# Designing a minibinder against a SnoaL-like domain protein

The starting design is a 68-residue helical minibinder that lies against its target, a SnoaL-like domain protein from an unclassified Amycolatopsis, mainly through its second helix. All structures and binding outcomes here come from computation, not from experiment.

Target: METVAEQFNARINAHDLTGLGRLMSDDHRFVDTGGNVVAGKRACLAAWSEFFVAFPEYRNVVDSVTTEGSRISITGHSICPGHPALEGPARWTAVISADELVAEWHVQQG

Starting design: MSEEDRERIRELERQLERNIKILIEKLKEYKEAEENGENEEKVRDLIQDIIFLAAYIKVLIEEIEALQ

Here is the predicted structure of the unmutated complex.
């Protein structure tokens, strides 16, 4: 059984906005590499929509998954054919809500 | 317009101003990283950060307009 964090990443790779929304808590937050917050499910889905339009071949490859309490961390790398500036080692962390949804998705330098 | 609506607009305007400043700083970082040939990992992070922040700013503007 995949973790909710792995399910969330699978929806990113599928560019599946509906699936992402189903996995997000209502107060979902995206936390960028500088710690800046995009607050709210609607804003985060709008942002993913723009990102998928800009980079339709973007995907995240999972190498390892570590769970500590309500935090699930994924180490791996990103692939985006034709856009080498978007490729390379990366790390993501999902903060899981009490009802098993993704409350926060953090993007970290790999 | 209710006082609650005015207070919400003020809060959204504060958020908008803060996030515009952050976006400006990230755009400067991106330009410097490109000019200096910084590693691919840093440029990659900035591209996603910038796209997400710009989308957020757009949503904040739309919310303010909806309350006016």
């Amino acid at each position: 059984m995949e973790t909710v964090a792995e399910q969330f990443n699978a929806r990113i790779n599928a560019h599946d906005l509906t699936g992402l929304g189903r996995l997000m808590s209502d107060d979902h937050r995206f936390v960028d590499t500088g710690g800046n917050v995009v607050a709210g499910k609607r804003a985060c889905l709008a942002a993913w929509s723009e990102f998928f339009v800009a980079f339709p071949e973007y995907r995240n490859v999972v190498d390892s998954v570590t769970t500590e309490g309500s935090r699930i961390s994924i180490t791996g790398h990103s692939i985006c054919p034709g856009h080498p500036a978007l490729e390379g080692p990366a790390r993501w962390t999902a903060v899981i809500s009490a009802d098993e949804l993704v409350a926060e998705w953090h993007v970290q330098q790999g | 317009m209710s006082e609650e609506d005015r207070e919400r607009i003020r809060e959204l305007e504060r958020q908008l101003e803060r996030n515009i400043k952050i976006l400006i700083e990230k755009l400067k970082e991106y330009k410097e990283a490109e000019e200096n040939g910084e590693n691919e990992e840093k440029v990659r992070d900035l591209i996603q950060d910038i796209i997400f922040l710009a989308a957020y700013i757009k949503v904040l503007i739309e919310e303010i307009e909806a309350l006016q």

Midway along that helix, the binder's Ile51 and Phe52 meet a largely aromatic target surface made of Phe30, Trp48, Phe51 and Phe55. Toward the helix's start, the binder's Arg44 and Ile47 lie against the target's Leu86, and its Asp49 hydrogen-bonds to the target's Thr33. At the far end, the binder's Glu63 forms a salt bridge with the target's Arg42.

Mutations always refer to the binder. Each mutant is built from and compared with the reference, the best design so far.

## The middle of the second helix

What does E40R + F52A do to the starting design? Predicted binding is much weaker, and the mutant cannot be placed reliably on the target. The binder's Glu40 only grazes the target's Ala85, whereas its Phe52 rests against the target's Phe30, Ala47, Trp48 and Phe51. Removing that ring is the likelier cause, although the two mutations are not tested apart.

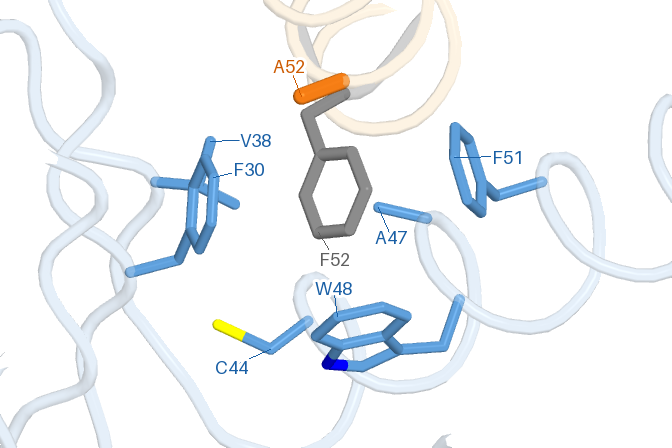
F52A beside the target's Phe30, Trp48 and Phe51, with the old side chain gray, the new one orange and target residues blue. Each close-up shows one of several predicted models, with close polar atoms joined by dashes; the text goes by what most predictions agree on, which may be fewer bonds.

How does I51F + E63D compare? It is predicted to bind more tightly and becomes the reference. The binder's new Phe51 keeps isoleucine's contacts with the target's Glu50, Phe51 and Phe55 and also reaches Ala54. Its shorter Asp63 still pairs with the target's Arg42, though the salt bridge from its Lys26 to the target's Asp32 disappears. A broader ring covering more nonpolar surface plausibly explains the gain, but the credit belongs to the pair.

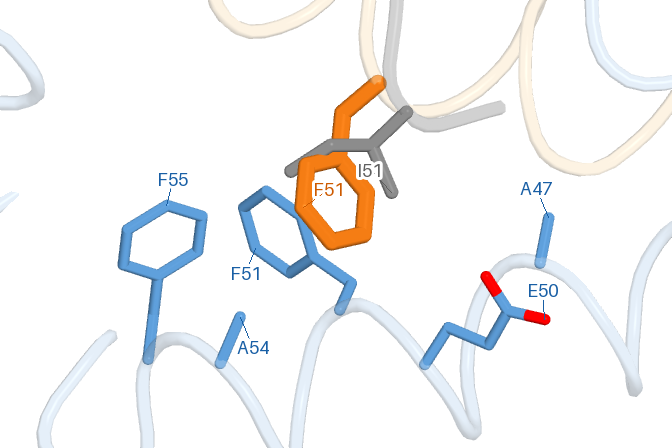
I51F among the target's Glu50, Phe51, Ala54 and Phe55.

What follows from Q48E + F51Y? Predicted binding is weaker. The binder's Gln48 hydrogen-bonds to the target's Tyr58 in the reference; glutamate gives up that bond and sits against the target's Phe51 and Val107, probably a poor setting for a charge. Tyrosine at binder position 51 keeps most of the ring's contacts but loses the target's Glu50.

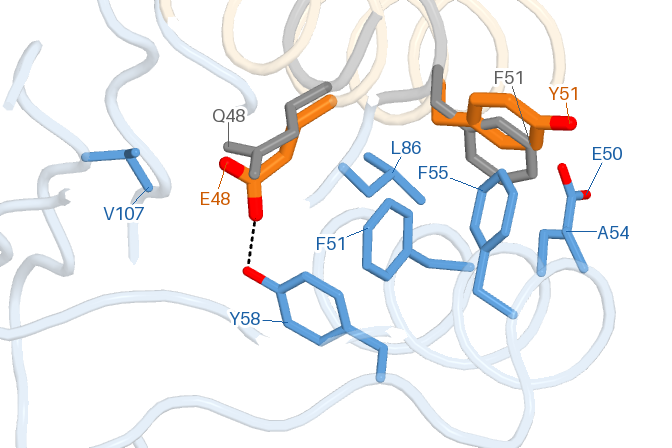
Q48E + F51Y near the target's Phe51, Phe55, Tyr58 and Val107.

And D49R + Y56F? This mutant is predicted to bind far more weakly, with no dependable bound arrangement. The binder's Asp49 lies near the target's Asp32, so a positive charge might seem attractive. But aspartate also hydrogen-bonds to both the side chain and backbone of the target's Thr33, a fit that long arginine may not reproduce. The binder's Tyr56, lying on the target's Val38 and Ala43, loses its hydroxyl too, so the cause is uncertain.

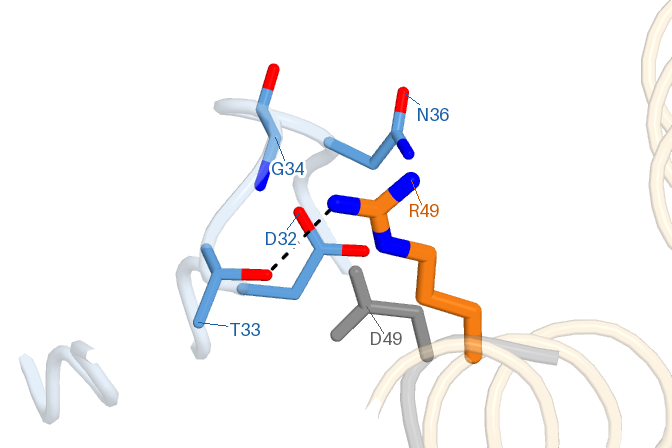
D49R beside the target's Asp32, Thr33, Gly34 and Asn36.

What about the chemically modest D49E + F52Y? Predicted binding is again much weaker, and the model finds no convincing placement. Glutamate keeps the charge but extends it, which could upset the hydrogen bonds to the target's Thr33. Tyrosine adds a hydroxyl to a ring that sits against the target's Phe30 and Trp48, where it may lack room or a partner.

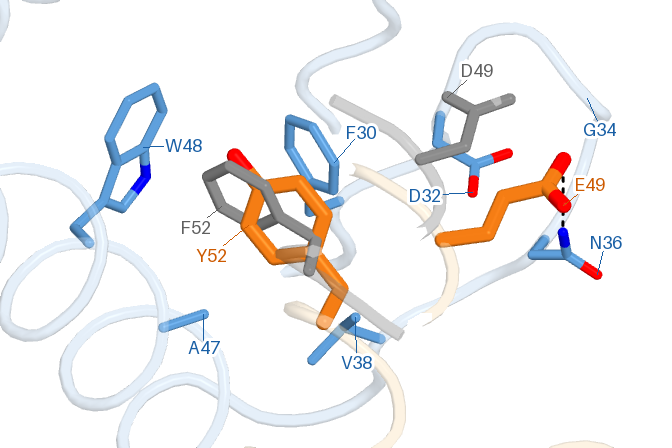
D49E + F52Y near the target's Phe30, Asp32, Val38 and Trp48.

How does F51A + F52L fare? It is predicted to bind much more weakly, and its position on the target is uncertain. Both side chains stay nonpolar, but the rings that covered the target's surface from Phe30 to Phe55 are gone. This suggests that size and shape matter here as well as hydrophobicity.

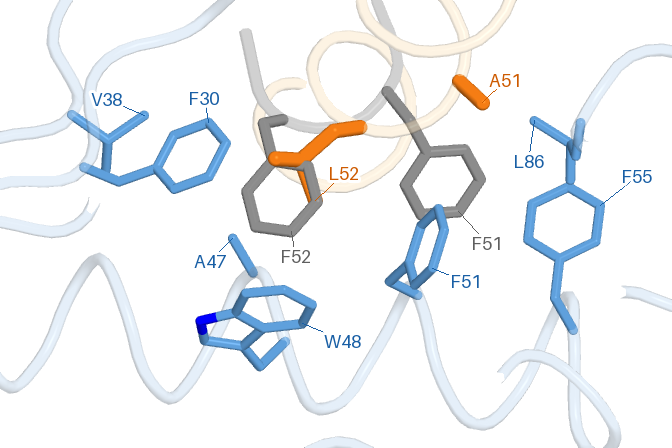
F51A + F52L facing the target's Phe30, Trp48, Phe51 and Phe55.

Where does F52W + K58M lead? Predicted binding is weaker. Tryptophan still meets the target's Phe30, Ala47 and Trp48 but no longer its Phe51, so a larger ring need not fit better. Methionine gives up the salt bridge between the binder's Lys58 and the target's Glu50 and finds no lasting contact instead. Either loss could contribute.

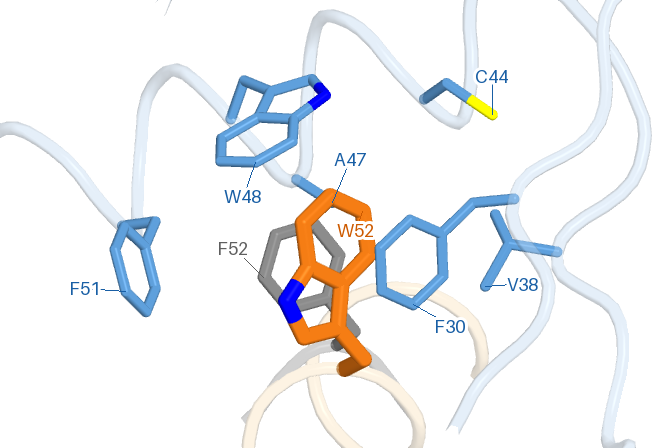
F52W among the target's Phe30, Ala47, Trp48 and Phe51.

## The first half of the second helix

What is the effect of Q48M + D49Y? The mutant is predicted to bind more weakly. Methionine trades the hydrogen bond to the target's Tyr58 for nonpolar contact with its Phe30, Trp48, Phe51 and Val107. Tyrosine lies against the target's Asn36 and Val38, abandoning Thr33, while the binder's Phe52 loses touch with the target's Phe51. The new packing apparently does not repay what is lost.

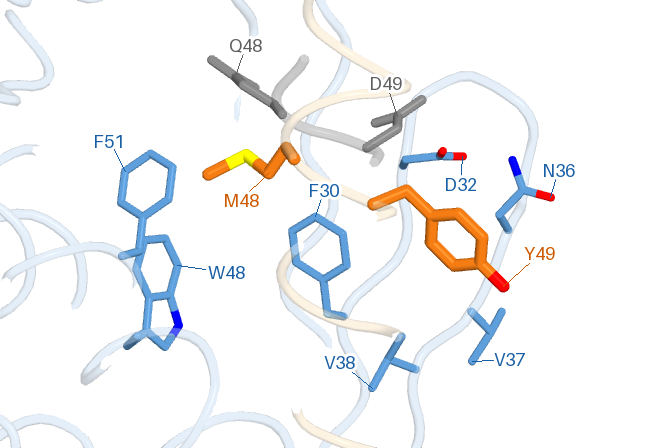
Q48M + D49Y near the target's Phe30, Asn36, Val38 and Trp48.

What happens with D45V + I47W? Predicted binding is far weaker. Valine keeps aspartate's contact with the target's Thr33 and adds Gln109; tryptophan keeps isoleucine's contact with the target's Leu86 and adds Phe55. The binder's Arg44 and Glu41 come away from the target's Leu86 and Pro89, respectively. The extra bulk may displace them, but the contacts do not explain so large a drop.

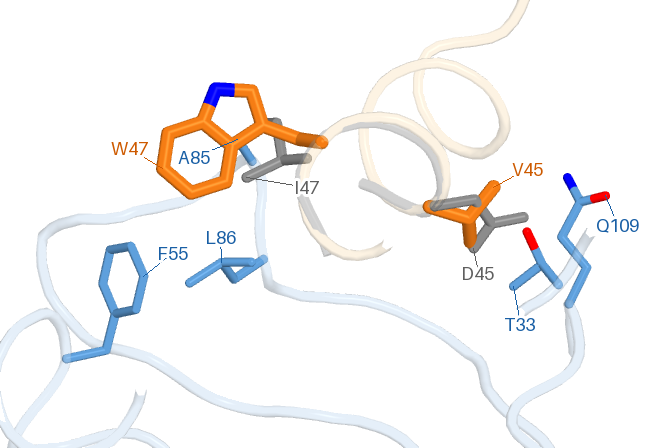
D45V + I47W near the target's Thr33, Phe55, Leu86 and Gln109.

## The first helix and its neighbors

How much does I22Q + E41D matter? Predicted binding is about the same, and the reference stays. Glutamine meets the target's Asn36 as isoleucine does, while the shorter aspartate only brushes the target's Pro89 and Gly110, where glutamate rests on Pro89. These peripheral positions seem fairly tolerant.

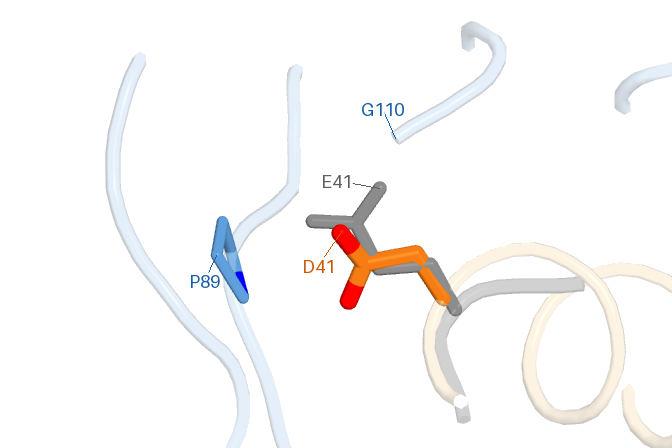
E41D beside the target's Pro89 and Gly110.

What of I22M + F51K? The mutant is predicted to bind much more weakly, with no well-defined complex. Since binder position 22 appears to accept glutamine, suspicion falls on the lysine. It could in principle pair with the target's Glu50, but it puts a flexible, charged chain where a ring covered the target's Phe51, Ala54 and Phe55.

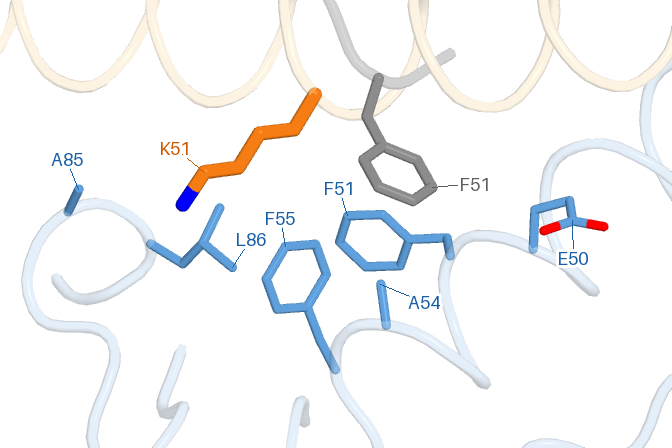
F51K facing the target's Glu50, Phe51, Ala54 and Phe55.

## Polar contacts along the helices

How does the reference respond to D49Q + F51H? Predicted binding becomes much weaker. Glutamine removes the like-charge pairing with the target's Asp32 and still hydrogen-bonds to the side chain of Thr33, but loses the bond to its backbone. Histidine, smaller and more polar than phenylalanine, touches the target's Phe51 and Phe55 but not Glu50 or Ala54. Any relief from repulsion seems to be outweighed.

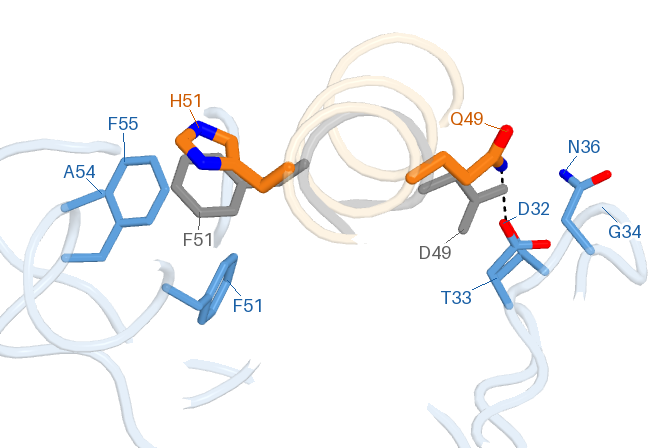
D49Q + F51H near the target's Asp32, Thr33, Phe51 and Phe55.

What does N19K + D63Q change? This mutant is predicted to bind far more weakly. Lysine hydrogen-bonds to the backbone of the target's Val37, which asparagine hardly reaches. Neutral glutamine, however, loses the salt bridge to the target's Arg42 and makes no steady contact. That charge pair may hold down the end of the helix, though a cost from the lysine cannot be excluded.

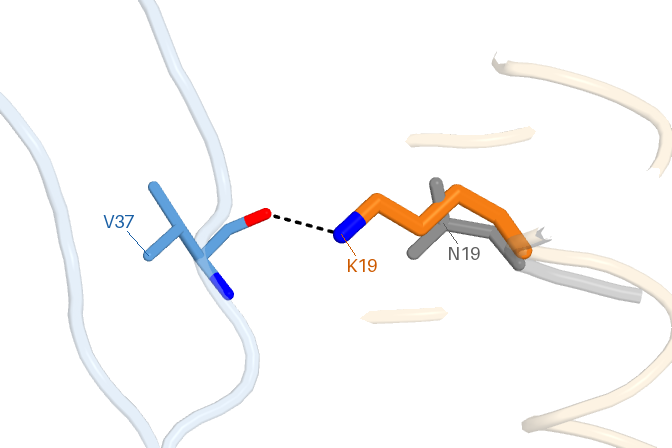
N19K beside the target's Val37.

## Facing the target's Thr33 and Leu86

What comes of D45G + Q48I? Predicted binding is stronger, and this mutant becomes the reference. Glycine retains only a glancing contact with the target's Thr33, while isoleucine exchanges the hydrogen bond to the target's Tyr58 for packing against Leu86. In this design the binder's Arg44 hydrogen-bonds to the target's Tyr58 and Ser78. A compact nonpolar group beside leucine, and less bulk and charge near the threonine, may both help; their shares are unknown.

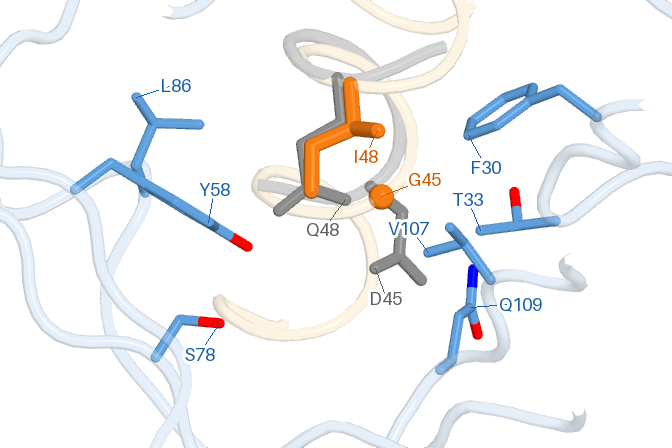
D45G + Q48I near the target's Thr33, Tyr58 and Leu86.

How does K26P + G45A compare with this reference? Predicted binding is essentially unchanged, so neither mutation is kept. Alanine touches the target's Thr33 and Gln109, and the binder's Asp49 gains a hydrogen bond to the backbone of the target's Gly34. Proline loses only lysine's faint contacts around the target's Asp32. It usually disrupts helices, so a small gain and a small cost could be cancelling.

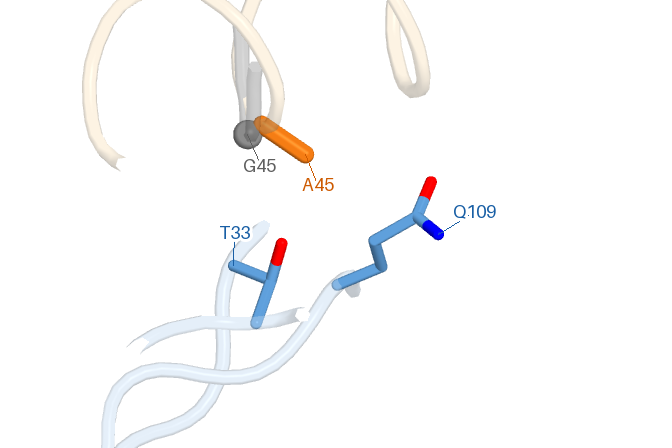
G45A beside the target's Thr33 and Gln109.

And G45Y + D49Q? It is predicted to bind more weakly. Tyrosine lies against the target's Thr33, Val107 and Gln109 and hydrogen-bonds to the backbone of Gln108. Yet glutamine again misses the backbone of the target's Thr33, and the binder's Arg44 loses its bonds to the target's Tyr58 and Ser78. The added contacts apparently come at the expense of more useful ones.

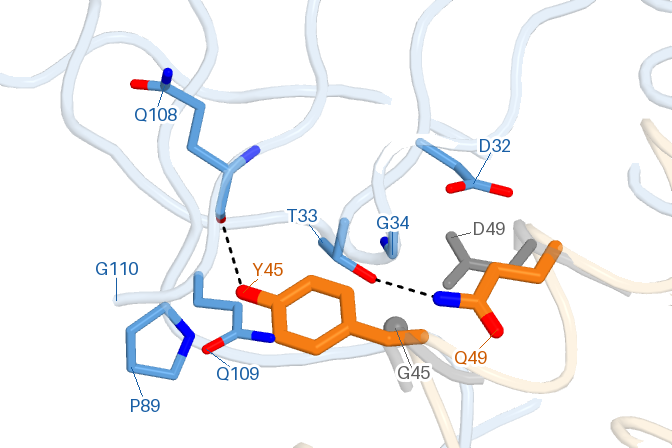
G45Y + D49Q near the target's Asp32, Thr33, Gln108 and Gln109.

## What the target asks of a binder

The best design carries D45G + Q48I + I51F + E63D. Its modelled interface is confident, and its predicted binding is much stronger than that of the starting design.

Final design: MSEEDRERIRELERQLERNIKILIEKLKEYKEAEENGENEEKVRGLIIDIFFLAAYIKVLIEDIEALQ

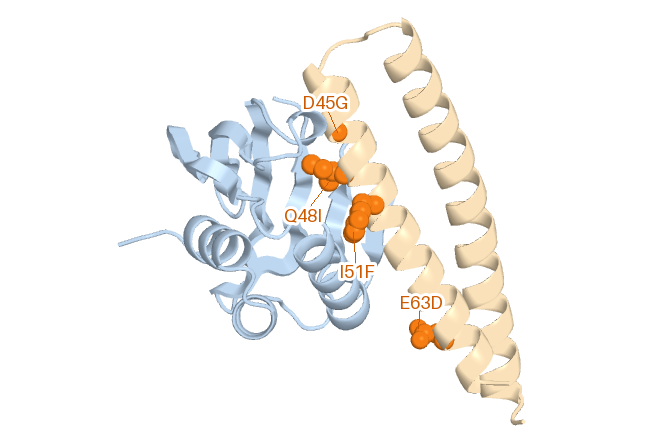
The final complex, with the target pale blue, the binder pale orange and side chains that differ from the start as orange spheres.

Because mutations come in pairs, preferences at single positions remain inferences. The predictions favor phenylalanines at binder positions 51 and 52, covering the target's aromatic surface, and isoleucines at 47 and 48 against its Leu86. They favor a small residue, glycine or alanine, at binder position 45, with Arg44 reaching the target's Tyr58 and Ser78.

They also favor keeping the binder's Asp49 for its hydrogen bonds to the target's Thr33, despite the neighboring negative charge. Farther along, the preferred pattern is the binder's Lys58 opposite the target's Glu50 and an acidic residue at binder position 63 opposite the target's Arg42. Binder positions 22, 26 and 41 appear more forgiving.

The predictions argue against shrinking, enlarging or adding polarity to the two central rings, replacing the binder's Asp49, crowding its positions 45 and 47, or giving up either salt bridge.